# Reshaping a minibinder against a PIN domain-containing protein

The target is a PIN domain-containing protein from unclassified Candidatus Omnitrophota.

Target sequence: MRKLFIDINMILDVALARESHLKSSQKILSHIETKKAVGYISAISCATIYYFIQKEGSHRKALSYIRDLLELLSVVEVNKKTFERAFELEAKDFEDNIQMACAEVCQADYIITRDPVDYKNSPIPAMSPAEYLATLIV

Starting binder sequence: MSPEEIVDEAIKALLRRNLASFFRLLLELSPKIGLSDNEFQDIAIAVYRANYASKDNNSEIRKRAEEIKRLLMRRVNQ

Backbone model:
């Protein structure tokens, strides 16, 4: 069973109904819900998702969404060792180095991200939601 | 650099939204003031959340920088 590390923007596309990647992202979450893959998210991403849903809606909506998310995805802790590893990695954006480090910690097979180009130097290969779904057709 | 100087430089980096410099300085500071893994994670979460929230203005990053400075300086003074 494949291990997928989920970039925050994939979740935000679903949570905020951002149409550009919505259908592909929903299919991946359905795949995880039906146990065809295992999904992971960083603790930073989880907390950030709460904030955005609370800001756009309510505390109650944000709590409900996070409970559903935690039933679906496993959380990867972000500590000093995570940041030490992130400084060894070569992404364009330091935030992406953190995601790469988390993906290594959970031994992900793929990082699922809206922008896989940002992860081209990642030790864990990255795919868009649509690219991942394409691997399942064969 | 002294712990106090590291705090000052880290806060300057945060206000410029240079997260890499902020976290490099925070990692340097951490053993000098005994920052726990939980405290480090809490700061990291606050910084990333404020960075994501600041698309419209810098008020959130400024508020969090002030809070983080107070927290770090308390530990420096212990």
């Amino acid at each position: 069973m494949r291990k997928l590390f989920i970039d925050i923007n994939m979740i935000l596309d679903v949570a905020l109904a951002r149409e550009s990647h919505l259908k592909s992202s929903q299919k991946i979450l359905s795949h995880i819900e039906t146990k065809k893959a295992v999904g992971y998210i960083s603790a930073i991403s989880c907390a950030t998702i709460y904030y955005f849903i609370q800001k756009e809606g309510s505390h109650r909506k944000a709590l409900s969404y996070i409970r559903d998310l935690l039933e679906l995805l496993s959380v990867v802790e972000v500590n000093k060792k995570t940041f030490e590893r992130a400084f060894e990695l070569e992404a364009k954006d330091f935030e992406d180095n953190i995601q790469m480090a988390c993906a290594e910690v959970c031994q992900a097979d793929y990082i699922i991200t809206r922008d896989p180009v940002d992860y081209k130097n990642s030790p864990i290969p990255a795919m868009s939601p649509a690219e991942y779904l394409a691997t399942l057709i064969v | 650099m002294s712990p106090e100087e590291i705090v000052d430089e880290a806060i300057k980096a945060l206000l410029r939204r240079n997260l890499a410099s902020f976290f490099r300085l925070l990692l340097e500071l951490s053993p000098k003031i005994g920052l726990s893994d939980n405290e480090f994670q809490d700061i990291a979460i606050a910084v990333y959340r404020a960075n994501y929230a600041s698309k419209d203005n810098n008020s959130e990053i400024r508020k969090r920088a002030e809070e983080i400075k107070r927290l770090l300086m308390r530990r420096v003074n212990q």

All structures and binding outcomes here are computed by a model, and none has been measured.

## Helix 3 and its neighbours on helix 2

Round 1 makes the mutant Y52R, and predicted binding is enhanced. On binder helix 3, Tyr52 lies against target Thr48 and Phe52. Arginine keeps Phe52 and trades Thr48 for Ile8, so its longer, more flexible chain may suit this site better than a rigid ring. Y52R enters the parent sequence, the best design so far, on which each new round builds.

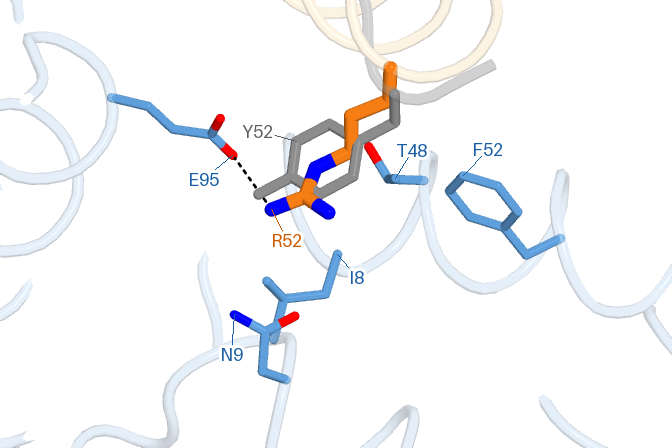
Y52R, with the old side chain in gray, the new one in orange, and target Ile8, Asn9, Thr48, Phe52 and Glu95 in blue. In every panel, a dashed line is a polar contact in that particular model; the text goes by what most predictions agree on, which may be fewer bonds.

In round 2, the binder bearing R24L, D37E and Q41N is predicted to stick far worse than the parent sequence. In the parent, binder Arg24 rests on target Phe87, binder Asp37 forms a salt bridge with target Lys80, and binder Gln41 hydrogen-bonds to target Glu77 and the Val78 backbone. Changing side-chain lengths may misalign these polar pairs, but the variant cannot be placed reliably on the target, so the cause stays open.

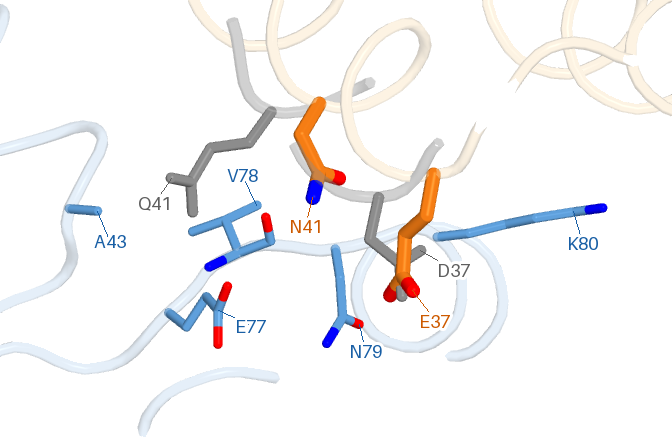
Q41N and D37E beside target Glu77, Val78, Asn79 and Lys80.

Round 3 combines A20G, I45L and R52K, and the complex is likely much looser than with the parent sequence. Binder Gly20 only grazes target Phe94, while position 45 shifts from target Ile44 to Ala47. Binder Lys52 hydrogen-bonds to target Asn9 but gives up Ile8. Binder Leu27 also loses target Phe83 and Glu84, and no single substitution can be blamed.

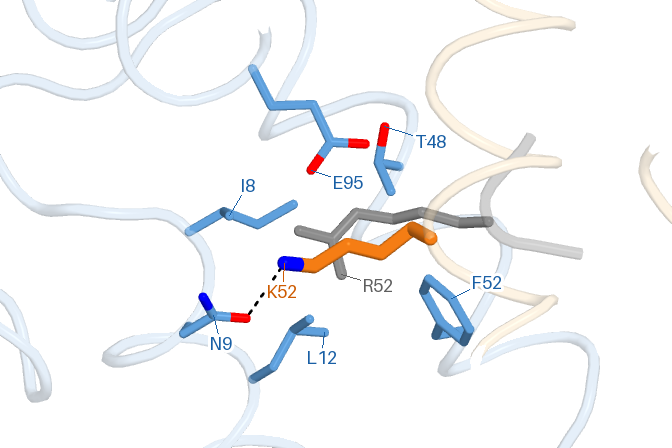
R52K among target Ile8, Asn9, Phe52 and Glu95.

Round 4 tests A20G alone, which on this prediction would make binding weaker. On binder helix 2, Ala20 sits against target Phe94, whereas glycine hardly reaches it. Losing the methyl group probably costs both packing and helix stability. The drop is smaller than in round 3, suggesting that I45L, R52K or both add to that loss.

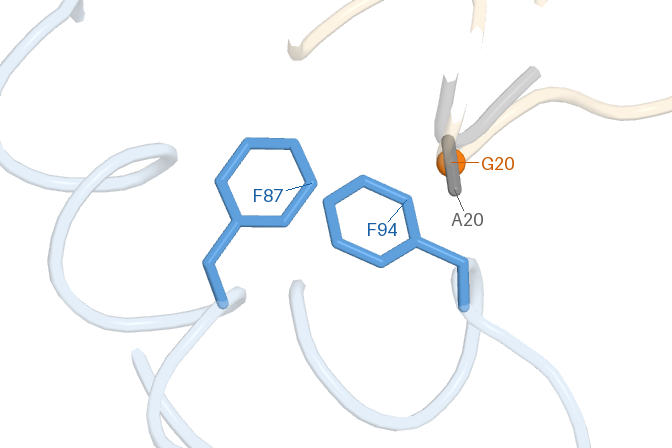
A20G next to target Phe87 and Phe94.

## The middle of helix 3 and its surroundings

Round 5 introduces I45V, Y48F and R49P, which together appear to boost predicted binding. Binder Val45 touches target Ala43 and Ala47 as well as Ile44. Binder Phe48 keeps the tyrosine's contacts with target Ile44, Phe83 and Glu95 and adds Phe94. Where binder Arg49 meets only target Tyr51, proline also meets Ala47 and Thr48.

Compact, nonpolar side chains may let this helix settle more closely, though no substitution is tested alone. On helix 4, binder Glu60 gains a hydrogen bond to target Tyr51 and a salt bridge to Lys55. Binder Asp37 exchanges its salt bridge with target Lys80 for a hydrogen bond to that residue's backbone. All three substitutions join the parent sequence.

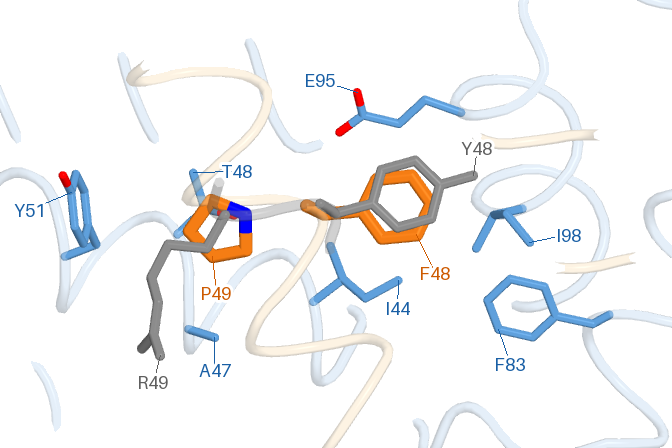
Y48F and R49P facing target Ile44, Ala47, Thr48, Tyr51 and Phe83.

In the round 6 binder, L27M, S30D and F48H reduce predicted binding. Binder Leu27 spans target Lys80, Phe83, Glu84 and Phe87, but methionine retains only Glu84. Binder His48 hydrogen-bonds to target Thr48 while leaving Phe83 and Phe94. Binder Asp30 replaces serine's hydrogen bond to target Lys80 with a salt bridge, and binder Glu60 loses its links. The new polar contacts seem a poor exchange for packing against aromatic rings.

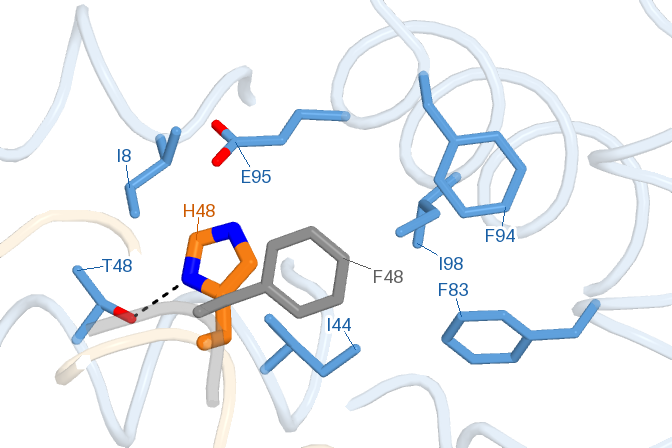
F48H among target Ile44, Thr48, Phe83, Phe94 and Glu95.

Round 7 makes the mutant with S36T, F48N and R52H, and predicted binding is greatly diminished. Binder loop position 36 only skims target Lys80 in either form. Binder Asn48 hydrogen-bonds to target Thr48 and Glu95 but, like histidine, leaves Phe83 and Phe94. In the current parent, binder Arg52 touches target Ile8, hydrogen-bonds to Asn9 and forms a salt bridge with Glu95. Histidine loses the first two and offers Glu95 a hydrogen bond instead. Either helix 3 substitution could account for the decline.

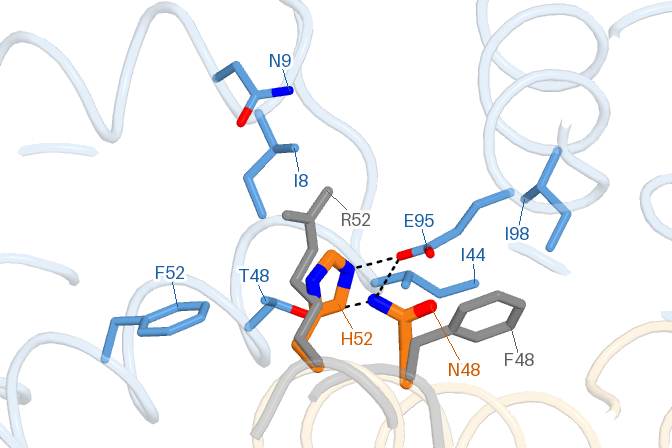
R52H and F48N near target Ile8, Asn9, Ile44, Thr48 and Glu95.

In round 8, the binder bearing L19F, R52M and E60D is expected to stick worse than the parent sequence. Binder position 19 stays at the fringe of target Phe94, and binder Asp60 keeps the links to target Tyr51 and Lys55. The clearest change is at binder Met52, which lies on target Thr48 and Phe52 but loses Ile8 and cannot replace arginine's polar bonds. That is a plausible cause, though not an isolated one.

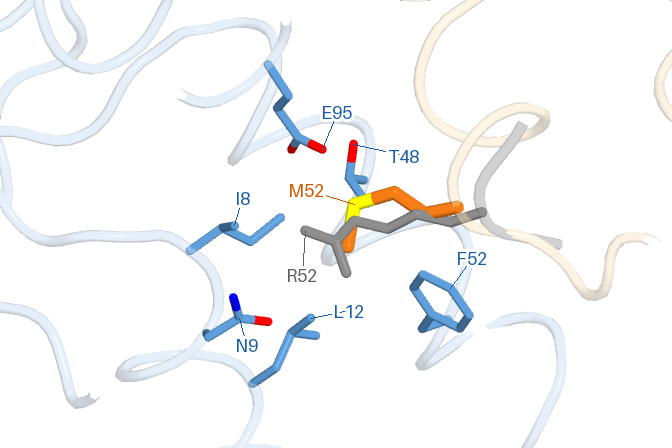
R52M with target Ile8, Asn9, Thr48, Phe52 and Glu95.

## Along helix 3 and the loop before it

Round 9 tries F40L, and the complex is likely about as tight as with the parent sequence. Both side chains at this helix 3 position contact target Asn79, Lys80 and Phe83, so hydrophobic bulk may matter more here than an aromatic ring. The parent keeps Phe40.

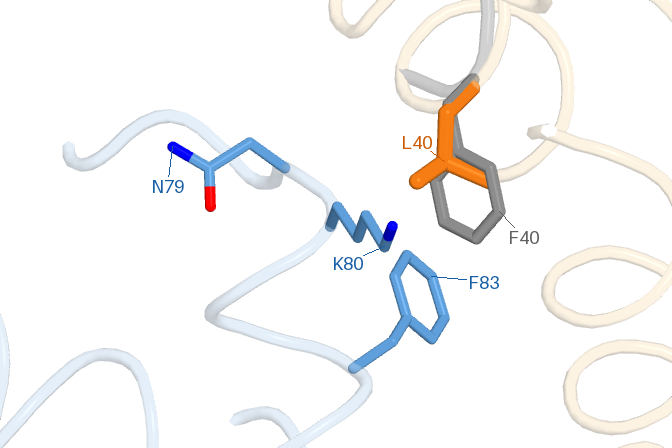
F40L against target Asn79, Lys80 and Phe83.

Round 10 combines D8R, P49A and N77H, which on this prediction would make binding much weaker. Binder positions 8 and 77, on helices 1 and 4, make no lasting target contact before or after. Binder Ala49 loses target Ala47 and only brushes Thr48 and Tyr51, while binder Leu27 loses target Phe83 and Glu84. Reduced packing may explain the result, although the other substitutions could act through the binder's fold.

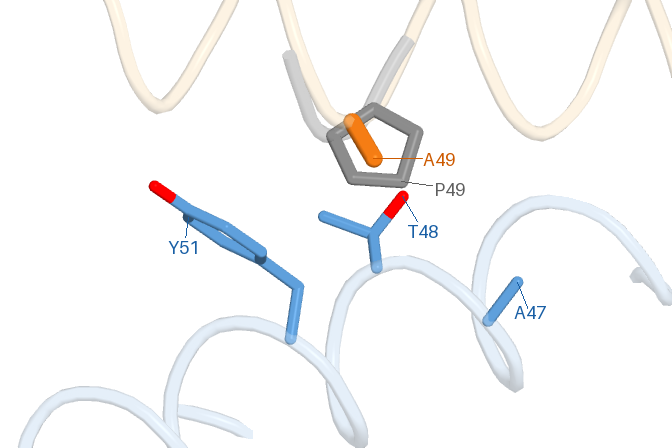
P49A beside target Ala47, Thr48 and Tyr51.

Round 11 introduces D37P, which in the model appears to compromise binding. Near the start of helix 3, binder Asp37 leans on target Asn79 and hydrogen-bonds to the Lys80 backbone. Proline holds neither contact, and binder Gln41 stops packing against target Val78, suggesting that this end of the helix loses its grip.

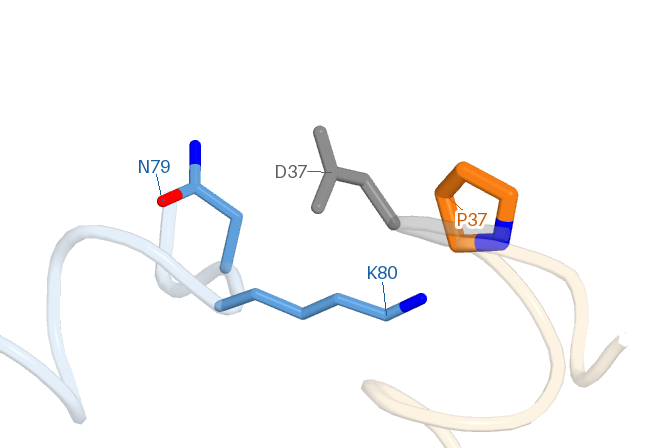
D37P next to target Asn79 and Lys80.

In the round 12 binder, L35F does not appreciably alter predicted binding. This loop residue hydrogen-bonds to target Lys80 through its own backbone, which probably explains why the side chain can change. Binder Glu60 loses its salt bridge to target Lys55 at no evident cost. The parent keeps Leu35.

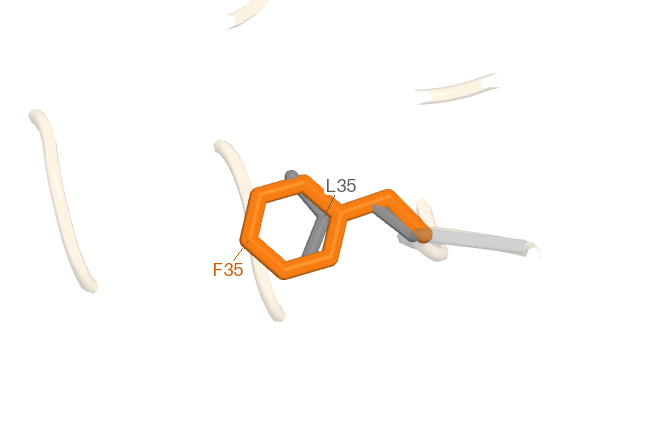
L35F, with no target residue close enough to be drawn.

## Across the contact face of helices 2, 3 and 4

Round 13 makes the mutant with A20Y, D37L and R52N, and predicted binding is sharply diminished. The substitutions put a large ring where alanine meets target Phe94, remove the carboxylate that bonds to target Lys80, and shorten the side chain that reaches target Asn9 and Glu95. Each could hurt, but the model finds no dependable arrangement of the complex to tell them apart.

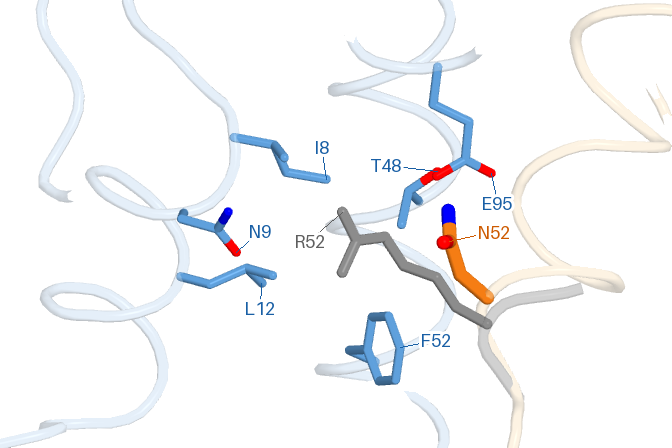
R52N with target Ile8, Asn9, Phe52 and Glu95.

In round 14, the binder bearing A20L is predicted to stick worse than the parent sequence. Leucine keeps target Phe94 and adds Phe87, so the local contacts do not explain the loss. Binder Glu60 loses its salt bridge, but round 12 tolerates that. Since glycine also fares worse, position 20 seems to suit a side chain of alanine's size.

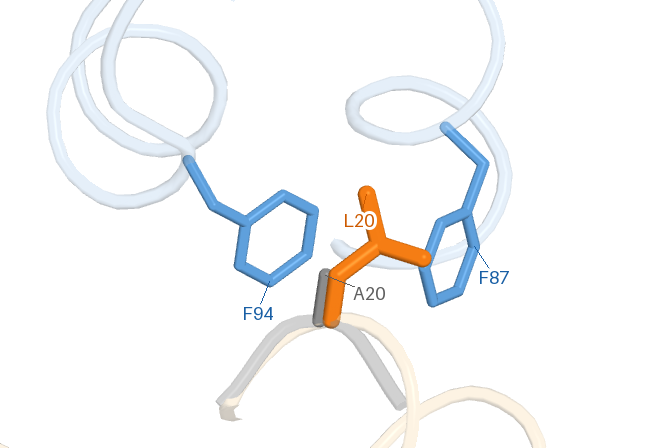
A20L against target Phe87 and Phe94.

Round 15 combines D37N, V45Q and P49L, and the complex is likely about as tight as with the parent sequence. Binder Asn37 keeps target Asn79 without the Lys80 hydrogen bond. Binder Gln45 leaves target Ala43 but bonds to the Ala47 backbone, and binder Leu49 retains only target Tyr51. Gains and losses may cancel, so neither Asp37 nor Pro49 looks indispensable to the binder. The parent is unchanged.

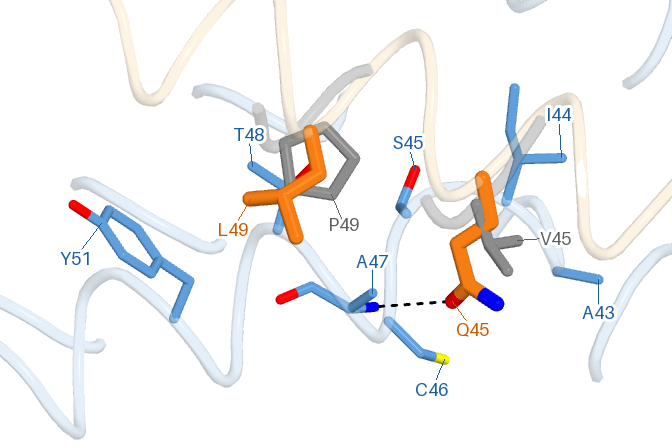
V45Q and P49L along target Ala43, Ile44, Ala47, Thr48 and Tyr51.

Round 16 introduces F40Y, R52Q and E60Q, which on this prediction would make binding weaker. Binder Tyr40 keeps the phenylalanine's contacts. Binder Gln52, however, scarcely reaches target Thr48, Phe52 and Glu95, and binder Gln60 lets go of target Tyr51 and Lys55. Neutralizing the two charged side chains is a plausible cause, although binder Phe48 also loses target Phe94.

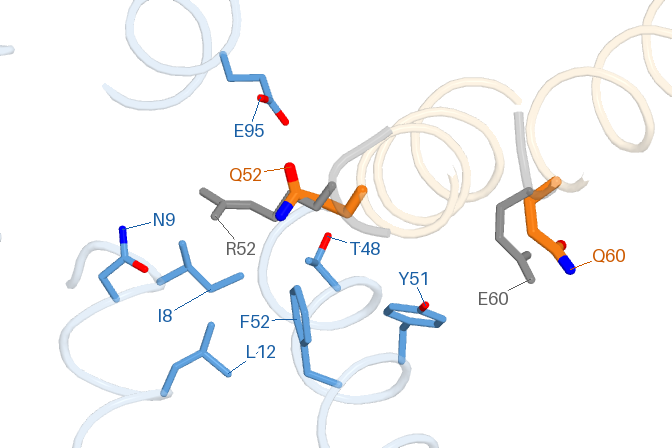
R52Q and E60Q near target Asn9, Thr48, Tyr51, Phe52 and Glu95.

## The whole interface

The best design carries Y52R from round 1 and I45V, Y48F and R49P from round 5. It is predicted to bind far better than the starting binder.

Final binder sequence: MSPEEIVDEAIKALLRRNLASFFRLLLELSPKIGLSDNEFQDIAVAVFPANRASKDNNSEIRKRAEEIKRLLMRRVNQ

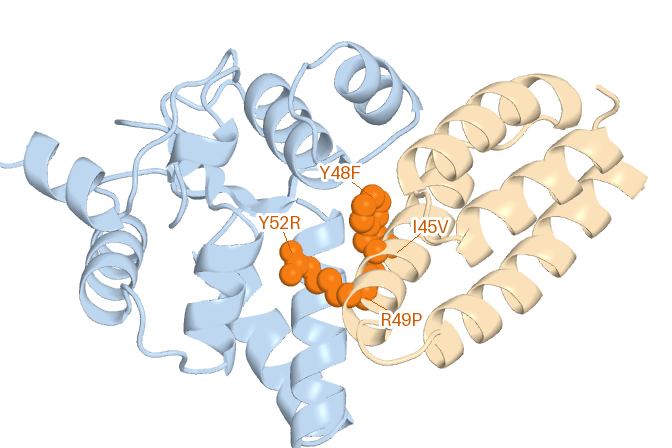
The final complex, with the target in pale blue, the binder in pale orange and the side chains changed by I45V, Y48F, R49P and Y52R as orange spheres.

The predictions favor a largely nonpolar cover for target Phe83, Phe87 and Phe94, supplied by binder Ala20, Phe23, Leu27, Phe40, Ala44 and Phe48. Position 20 does best with alanine, while position 40 accepts leucine too. Along the target helix from Ala43 to Tyr51, they favor the close packing of binder Val45, Phe48 and Pro49 as a set.

Polar contacts flank this core. Binder Arg52 has the reach and charge to engage target Ile8, Asn9 and Glu95, and binder Glu60 meets target Tyr51 and Lys55, though its salt bridge seems dispensable. At the other end, binder Ser30, Asp37, Gln41 and the backbone of residue 35 hold the target stretch from Glu77 to Lys80.

Single substitutions argue against glycine or leucine at binder position 20 and proline at 37. With less certainty, because the substitutions come in groups, the predictions also disfavor histidine or asparagine at 48, alanine at 49, methionine at 27 and replacing the arginine at 52.